# Side-chain substitutions in a minibinder against a bacterial ArsR-type protein

A lone tryptophan sits among phenylalanines and isoleucines on the largely helical binding surface of the target, a bacterial HTH arsR-type domain-containing protein. Charged side chains border this hydrophobic patch. All structures and binding effects here are computed rather than measured, and may be mistaken.

Target sequence: MDEVFKALADASRRSLLDRLHARNGQTLLELCDGLAMTRQAVTKHLGILEDANLVTTLKHGREKLHYLNPVPIHEIGERWIRKFERSKLAALSELKRQLEKRDA

Starting binder, 74 residues: SLYDLSPKEQFKYFEKLGEEFTAELEKFTRILKEQGLGGKARDAAERKRDAAEIAAGMFHLFAYLAYLKYEANN

The two are predicted to dock like this:
């Protein structure tokens, strides 16, 4: 669970997932095209997404294709956002306030 | 409460929380890199960075799910 949240904390990783959502089944080269990131950075981010089970791969001929895996997202949506909607926002707002405490 | 917010309003609410915890994540990442902390002070900063990272990811996911509800209704 935390691994999925940590993987989604980075804007570049969310951008990669958005690209796969728009067009699934891309090579590393295709995912790098038009991004301000190096190929090495994209490779590192894809590894993190694979470790969190948010990306899967398929070998197609000589190419490795990357796919968005929606399973962890749907599992969290069914369990956690419903719990959050039933919980008072105060609990999560209190976490925010605790993180904003200076020198705490 | 969240029950009173439309999916679009929920999206905006969660997106803003995600942005705020991203700023906290960046703050503590910088502190850990630049300030030479050790011992308990370093441990506390690491815990805050880790909590901010988890919160940032969680709220951005919640924003995405709210967005999907908005798209389904429009």
């Amino acid at each position: 669970m935390d691994e999925v949240f940590k993987a989604l904390a980075d804007a570049s990783r969310r951008s990669l997932l958005d690209r796969l959502h728009a067009r699934n089944g891309q090579t590393l080269l295709e995912l790098c095209d038009g991004l301000a990131m190096t190929r090495q950075a994209v490779t590192k981010h894809l590894g993190i997404l694979e470790d969190a089970n948010l990306v899967t791969t398929l070998k197609h001929g000589r190419e490795k294709l990357h796919y968005l895996n929606p399973v962890p997202i749907h599992e969290i949506g069914e369990r956690w956002i419903r719990k959050f909607e039933r919980s008072k926002l105060a609990a999560l707002s209190e976490l925010k306030r605790q993180l904003e405490k200076r020198d705490a | 409460s969240l029950y009173d917010l439309s999916p679009k309003e929920q999206f905006k609410y969660f997106e803003k929380l995600g942005e705020e915890f991203t700023a906290e994540l960046e703050k503590f990442t910088r502190i850990l890199k630049e300030q030479g902390l050790g011992g308990k002070a370093r441990d506390a900063a690491e815990r805050k960075r880790d909590a901010a990272e988890i919160a940032a990811g969680m709220f951005h996911l919640f924003a995405y799910l709210a967005y999907l509800k908005y798209e389904a209704n429009n």

The binder's second helix supplies most of the starting interface. Its I54 and M58 rest against target F5, its L61 against target L8, I73 and I76, and its F62 against target W80, I81 and F84. Each variant is compared with its parent, the best design up to that point.

Variant 1. F to W at position 28 and K to R at position 48 leave predicted binding unchanged. The old side chains, in the first and second helices respectively, only graze target L99, with binder K48 also brushing target D103. Neither replacement holds a contact, which suggests that these positions are peripheral. The starting design remains the parent.

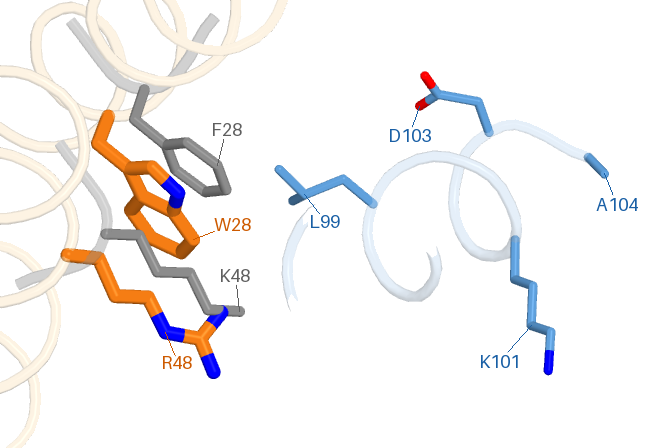
Positions 28 (F to W) and 48 (K to R), with old side chains gray, new ones orange, and target residues including L99 and D103 blue. In every panel, a dashed line is a polar contact in that particular model; the text follows the consensus of the predictions, so the two can differ.

Variant 2. With L to E at position 17 and H to F at position 60, the modelled interface improves greatly. In the first helix, E17 turns a marginal contact with target K96 into a salt bridge. In the second, F60 lies against target R14 as the histidine does, and its less polar ring may better suit the arginine's aliphatic stem and flat guanidinium group. This variant cannot separate the two effects. Both substitutions are carried forward.

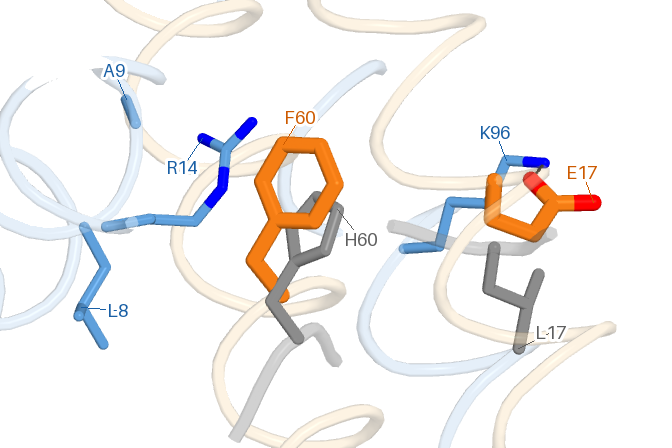
Positions 17 (L to E) and 60 (H to F), with target L8, A9, R14 and K96.

Variant 3. L to I at position 2 and F to M at position 62 come out level with the parent in the prediction. Position 2, in the binder's opening loop, loses target L89. Position 62 trades target W80 and L92 for F84, while binder M58 picks up target W80, possibly compensating for the missing ring. Neither substitution is kept.

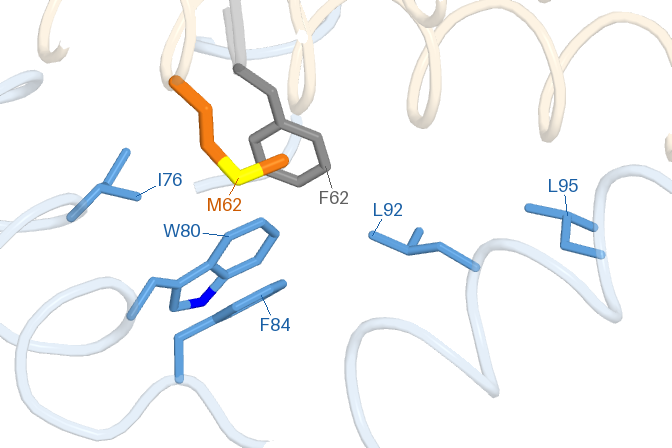
F to M at position 62, with target W80, F84 and L92.

Variant 4. F to L at position 59 and L to S at position 65 make no appreciable difference to predicted binding. Position 59 gives up a faint contact with target L92. Binder L65 sits against target I73, whereas serine only skims I73, G77 and I81. Binder Y64 loses its hydrogen bond to target H21 but settles against target L8 and R14. The leucine at 65 appears dispensable, though the parent stays.

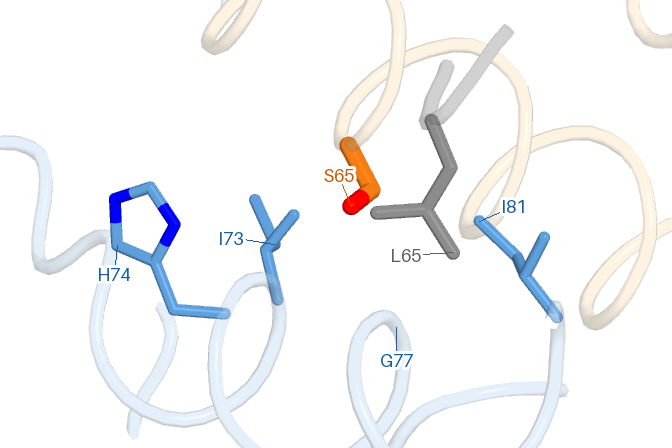
L to S at position 65, with target I73, H74, G77 and I81.

Variant 5. L to F at position 61 and E to Y at position 71 are predicted to weaken binding sharply. Binder F61 meets the same target residues as the leucine (F5, L8, I73 and I76), so its bulk finds no new partner and may crowd them. Near the end of the second helix, Y71 loses the glutamate's hydrogen bond to target H21, and binder Y64 loses its own. Either substitution could be responsible, and both are dropped.

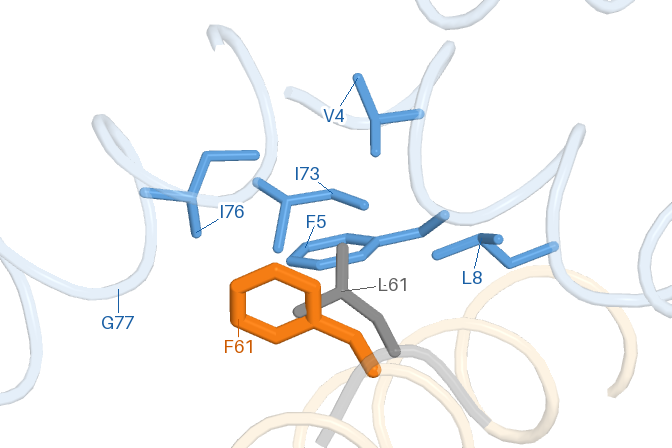
L to F at position 61, among target F5, L8, I73 and I76.

Variant 6. After E to L at position 17 and F to Y at position 60, predicted binding is essentially unchanged. The salt bridge to target K96 disappears, while binder Y60 still lies against target R14. This variant differs from the starting design only at position 60, so the gain in variant 2 probably owes more to a six-membered ring there than to the salt bridge. The parent keeps E17 and F60.

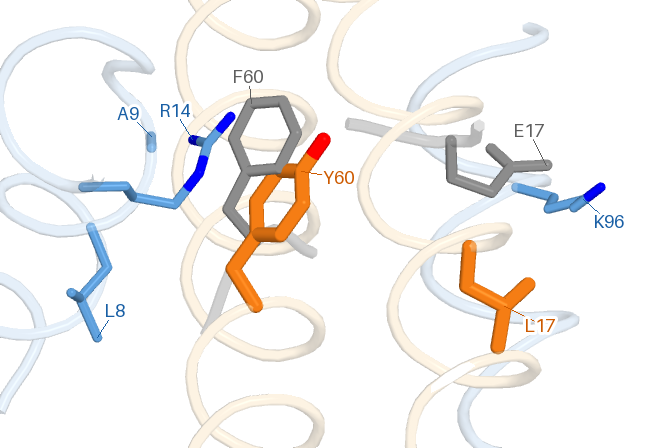
Positions 17 (E to L) and 60 (F to Y), with target L8, A9, R14 and K96.

Variant 7. E to D at position 17 and F to M at position 62 come out behind in the prediction. The shorter aspartate no longer pairs with target K96. Binder M62 keeps target W80 and exchanges L92 for I81 and F84, and binder M58 also reaches W80. Earlier variants tolerate both this methionine and the loss of the salt bridge, so the contacts do not readily explain the decline. The parent stands.

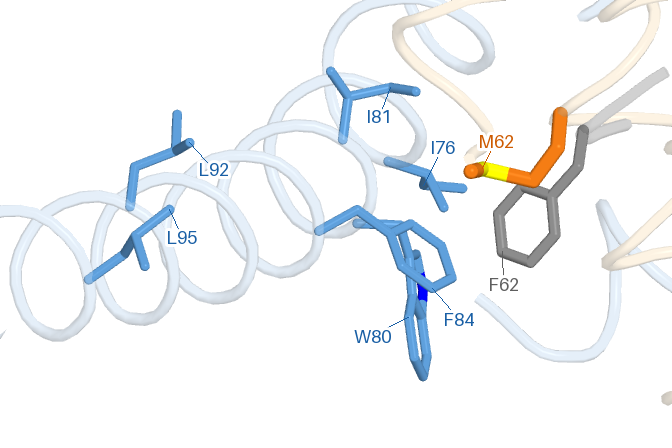
F to M at position 62, with target W80, I81, F84 and L92.

Variant 8. G to L at position 57 and F to Y at position 62 are expected to hurt binding severely. The binder cannot be placed reliably, so its new contacts are unknown. In the parent, G57 lies just within reach of target F5, L8 and A9, where a leucine may not fit. Tyrosine might also push a hydroxyl into the nonpolar contact with target W80 and L92. Neither is retained.

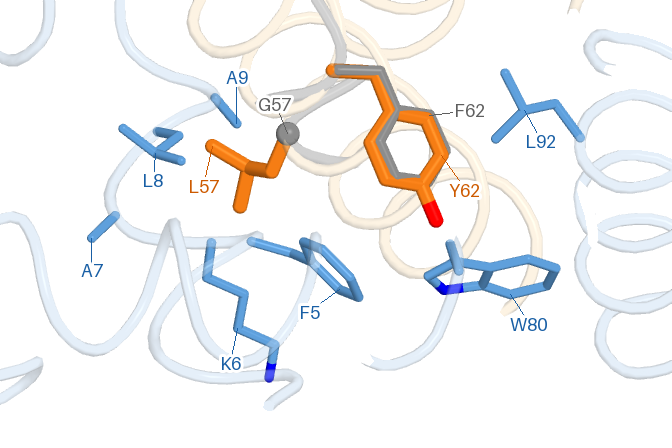
Positions 57 (G to L) and 62 (F to Y), laid onto the parent's pose, with target F5, L8, A9, W80 and L92.

Variant 9. With Q to W at position 10 and F to V at position 62, predicted binding is greatly reduced. No dependable arrangement of the complex emerges. Binder Q10, in the first helix, has no lasting contact to lose, whereas F62 meets target W80 and L92. Valine is short and a poor helix former, making it a plausible cause, although the bulky tryptophan may contribute. Both are discarded.

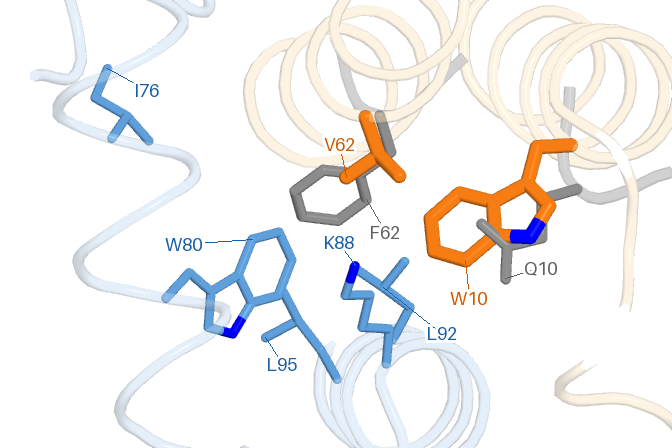
Positions 10 (Q to W) and 62 (F to V), with target W80, K88 and L92.

Variant 10. E to F at position 53 and E to R at position 71 fall far behind in the prediction. The binder's placement becomes uncertain. In the parent, E53 leans on target K6 and E71 hydrogen-bonds to target H21. Removing both carboxylates may disturb two widely spaced polar contacts that help align the second helix. The parent keeps its glutamates.

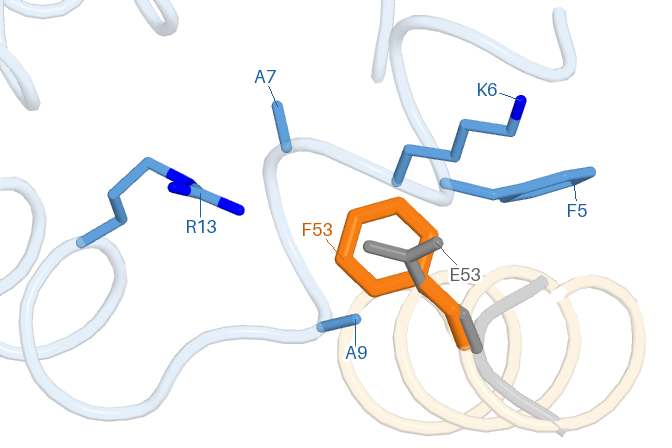
E to F at position 53, laid onto the parent's pose, with target K6, A9 and R13.

Variant 11. On changing F to M at position 14 and E to P at position 71, the modelled interface deteriorates markedly. Position 14, in the first helix, loses only a light touch on target L92. Proline cannot reproduce the glutamate's hydrogen bond to target H21 and may distort the helix end. The binder shifts, and its Y64 exchanges a hydrogen bond to target H21 for contact with R14. The proline seems the likelier cause, and neither substitution is kept.

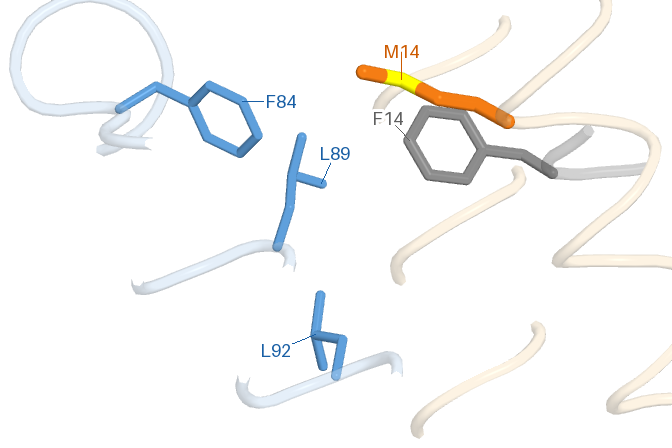
F to M at position 14, with target F84, L89 and L92.

Variant 12. I to Y at position 54 and L to V at position 61 are predicted to weaken binding substantially. Binder I54 spans target D2, F5 and K6, but tyrosine retains only F5. The shorter V61 keeps target F5, L8 and I76 and loses I73. Both substitutions thin the packing in the middle of the interface, which probably accounts for the result. The parent is retained.

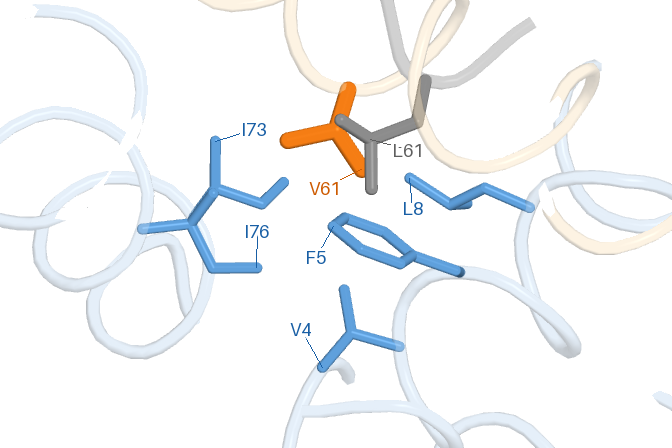
L to V at position 61, with target F5, L8, I73 and I76.

Variant 13. E to Q at position 53 and F to W at position 60 leave predicted binding much reduced. The new residues still meet target K6 and R14 respectively, and binder Y64 rearranges as in variant 4, so the contacts offer little explanation. Glutamine may forfeit an attraction to the lysine, or the larger indole may fit awkwardly beside the arginine. Neither goes forward.

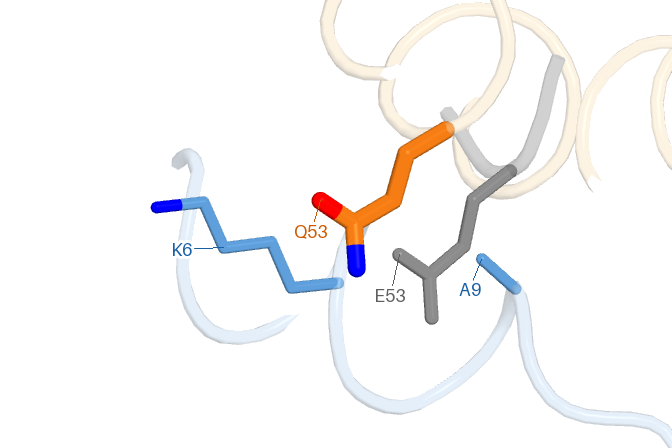
E to Q at position 53, with target K6 and A9.

Variant 14. Y to A at position 3 and F to E at position 60 are expected to hurt binding greatly. The prediction gives no trustworthy placement. In the parent's opening loop, Y3 only brushes target E85 and R86, so suspicion falls mainly on position 60. Although glutamate could in principle pair with target R14, this spot seems to favor a ring over an opposite charge. The parent stays.

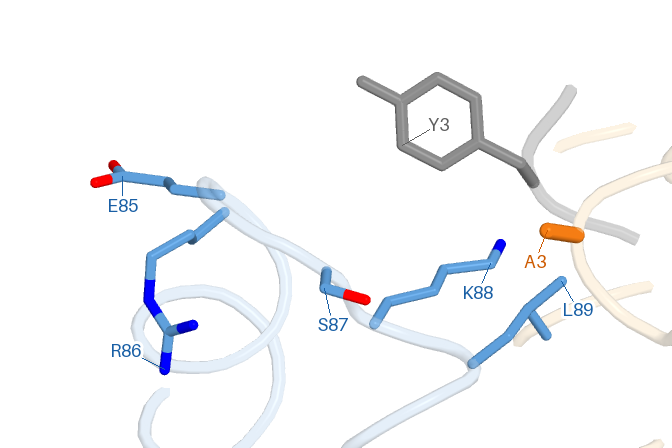
Y to A at position 3, with target E85, R86 and L89.

Variant 15. M to Q at position 58 and L to F at position 65 come out far behind in the prediction. Binder Q58 keeps target F5 but loses L95, and brings a polar amide to a hydrophobic surface. Binder F65 adds target I76 and G77 to the existing I73 contact, yet the binder shifts and its Y64 and E71 both lose their hydrogen bonds to target H21. The ring may be wedging the helix aside, but its effect is not isolated. Both are dropped.

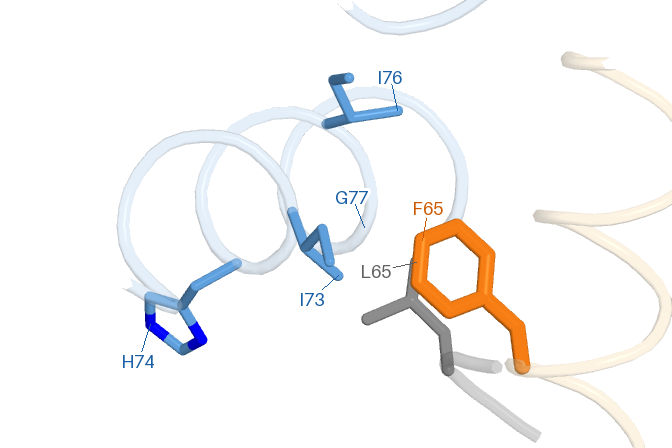
L to F at position 65, with target I73, H74, I76 and G77.

Variant 16. L to H at position 65 and L to W at position 68 are predicted to strengthen binding. Binder H65 leaves target I73 for H74, G77, E78 and I81, and hydrogen-bonds to E78. At binder position 68, leucine hardly reaches target H21 and H74, whereas tryptophan covers target H21, L68, P70 and I73. Binder Y64 moves its hydrogen bond from target H21 to the backbone of R14 and rests against L8 and R14. A polar partner for the glutamate and a broad ring over a scarcely used surface may both contribute. Both substitutions are carried forward.

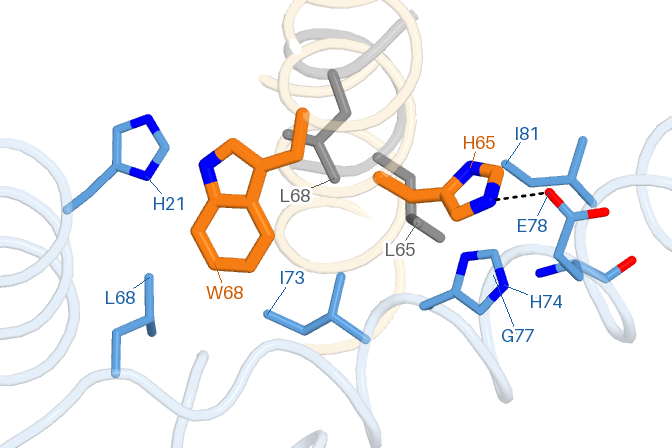
Positions 65 (L to H) and 68 (L to W), with target H21, L68, I73, H74 and E78.

The best design overall is variant 16: SLYDLSPKEQFKYFEKEGEEFTAELEKFTRILKEQGLGGKARDAAERKRDAAEIAAGMFFLFAYHAYWKYEANN

It differs from the start by E17, F60, H65 and W68, and comes out far ahead of it in the prediction, with a confidently modelled interface. In this model binder Y64 also hydrogen-bonds to target D18, and binder K69 forms a salt bridge with target E78. The pairing of binder E17 with target K96 is no longer evident.

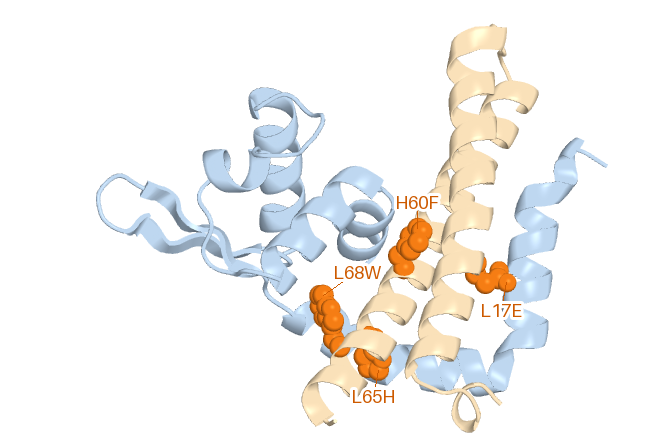
The whole final complex, with the target pale blue, the binder pale orange, and side chains that differ from the start as orange spheres.

For this target, the predictions favor a helix with a closely fitted hydrophobic center and polar contacts toward its edges, although paired substitutions make most single-position preferences tentative. The center uses isoleucine at 54, methionine at 58 and leucine at 61 against target F5, L8, I73 and I76, with glycine retained at 57. Phenylalanine at 62 meets target W80, and methionine is only sometimes tolerated there. Position 60 favors phenylalanine or tyrosine against target R14. Further along, the preferred set is tyrosine at 64, histidine at 65 facing target E78, tryptophan at 68, and glutamate at 71 facing target H21.

The predictions argue against resizing binder positions 54, 57 or 61, placing glutamine at 58, or replacing the glutamates at 53 and 71. They also disfavor variants carrying tryptophan or glutamate at 60, tyrosine or valine at 62, or phenylalanine at 65.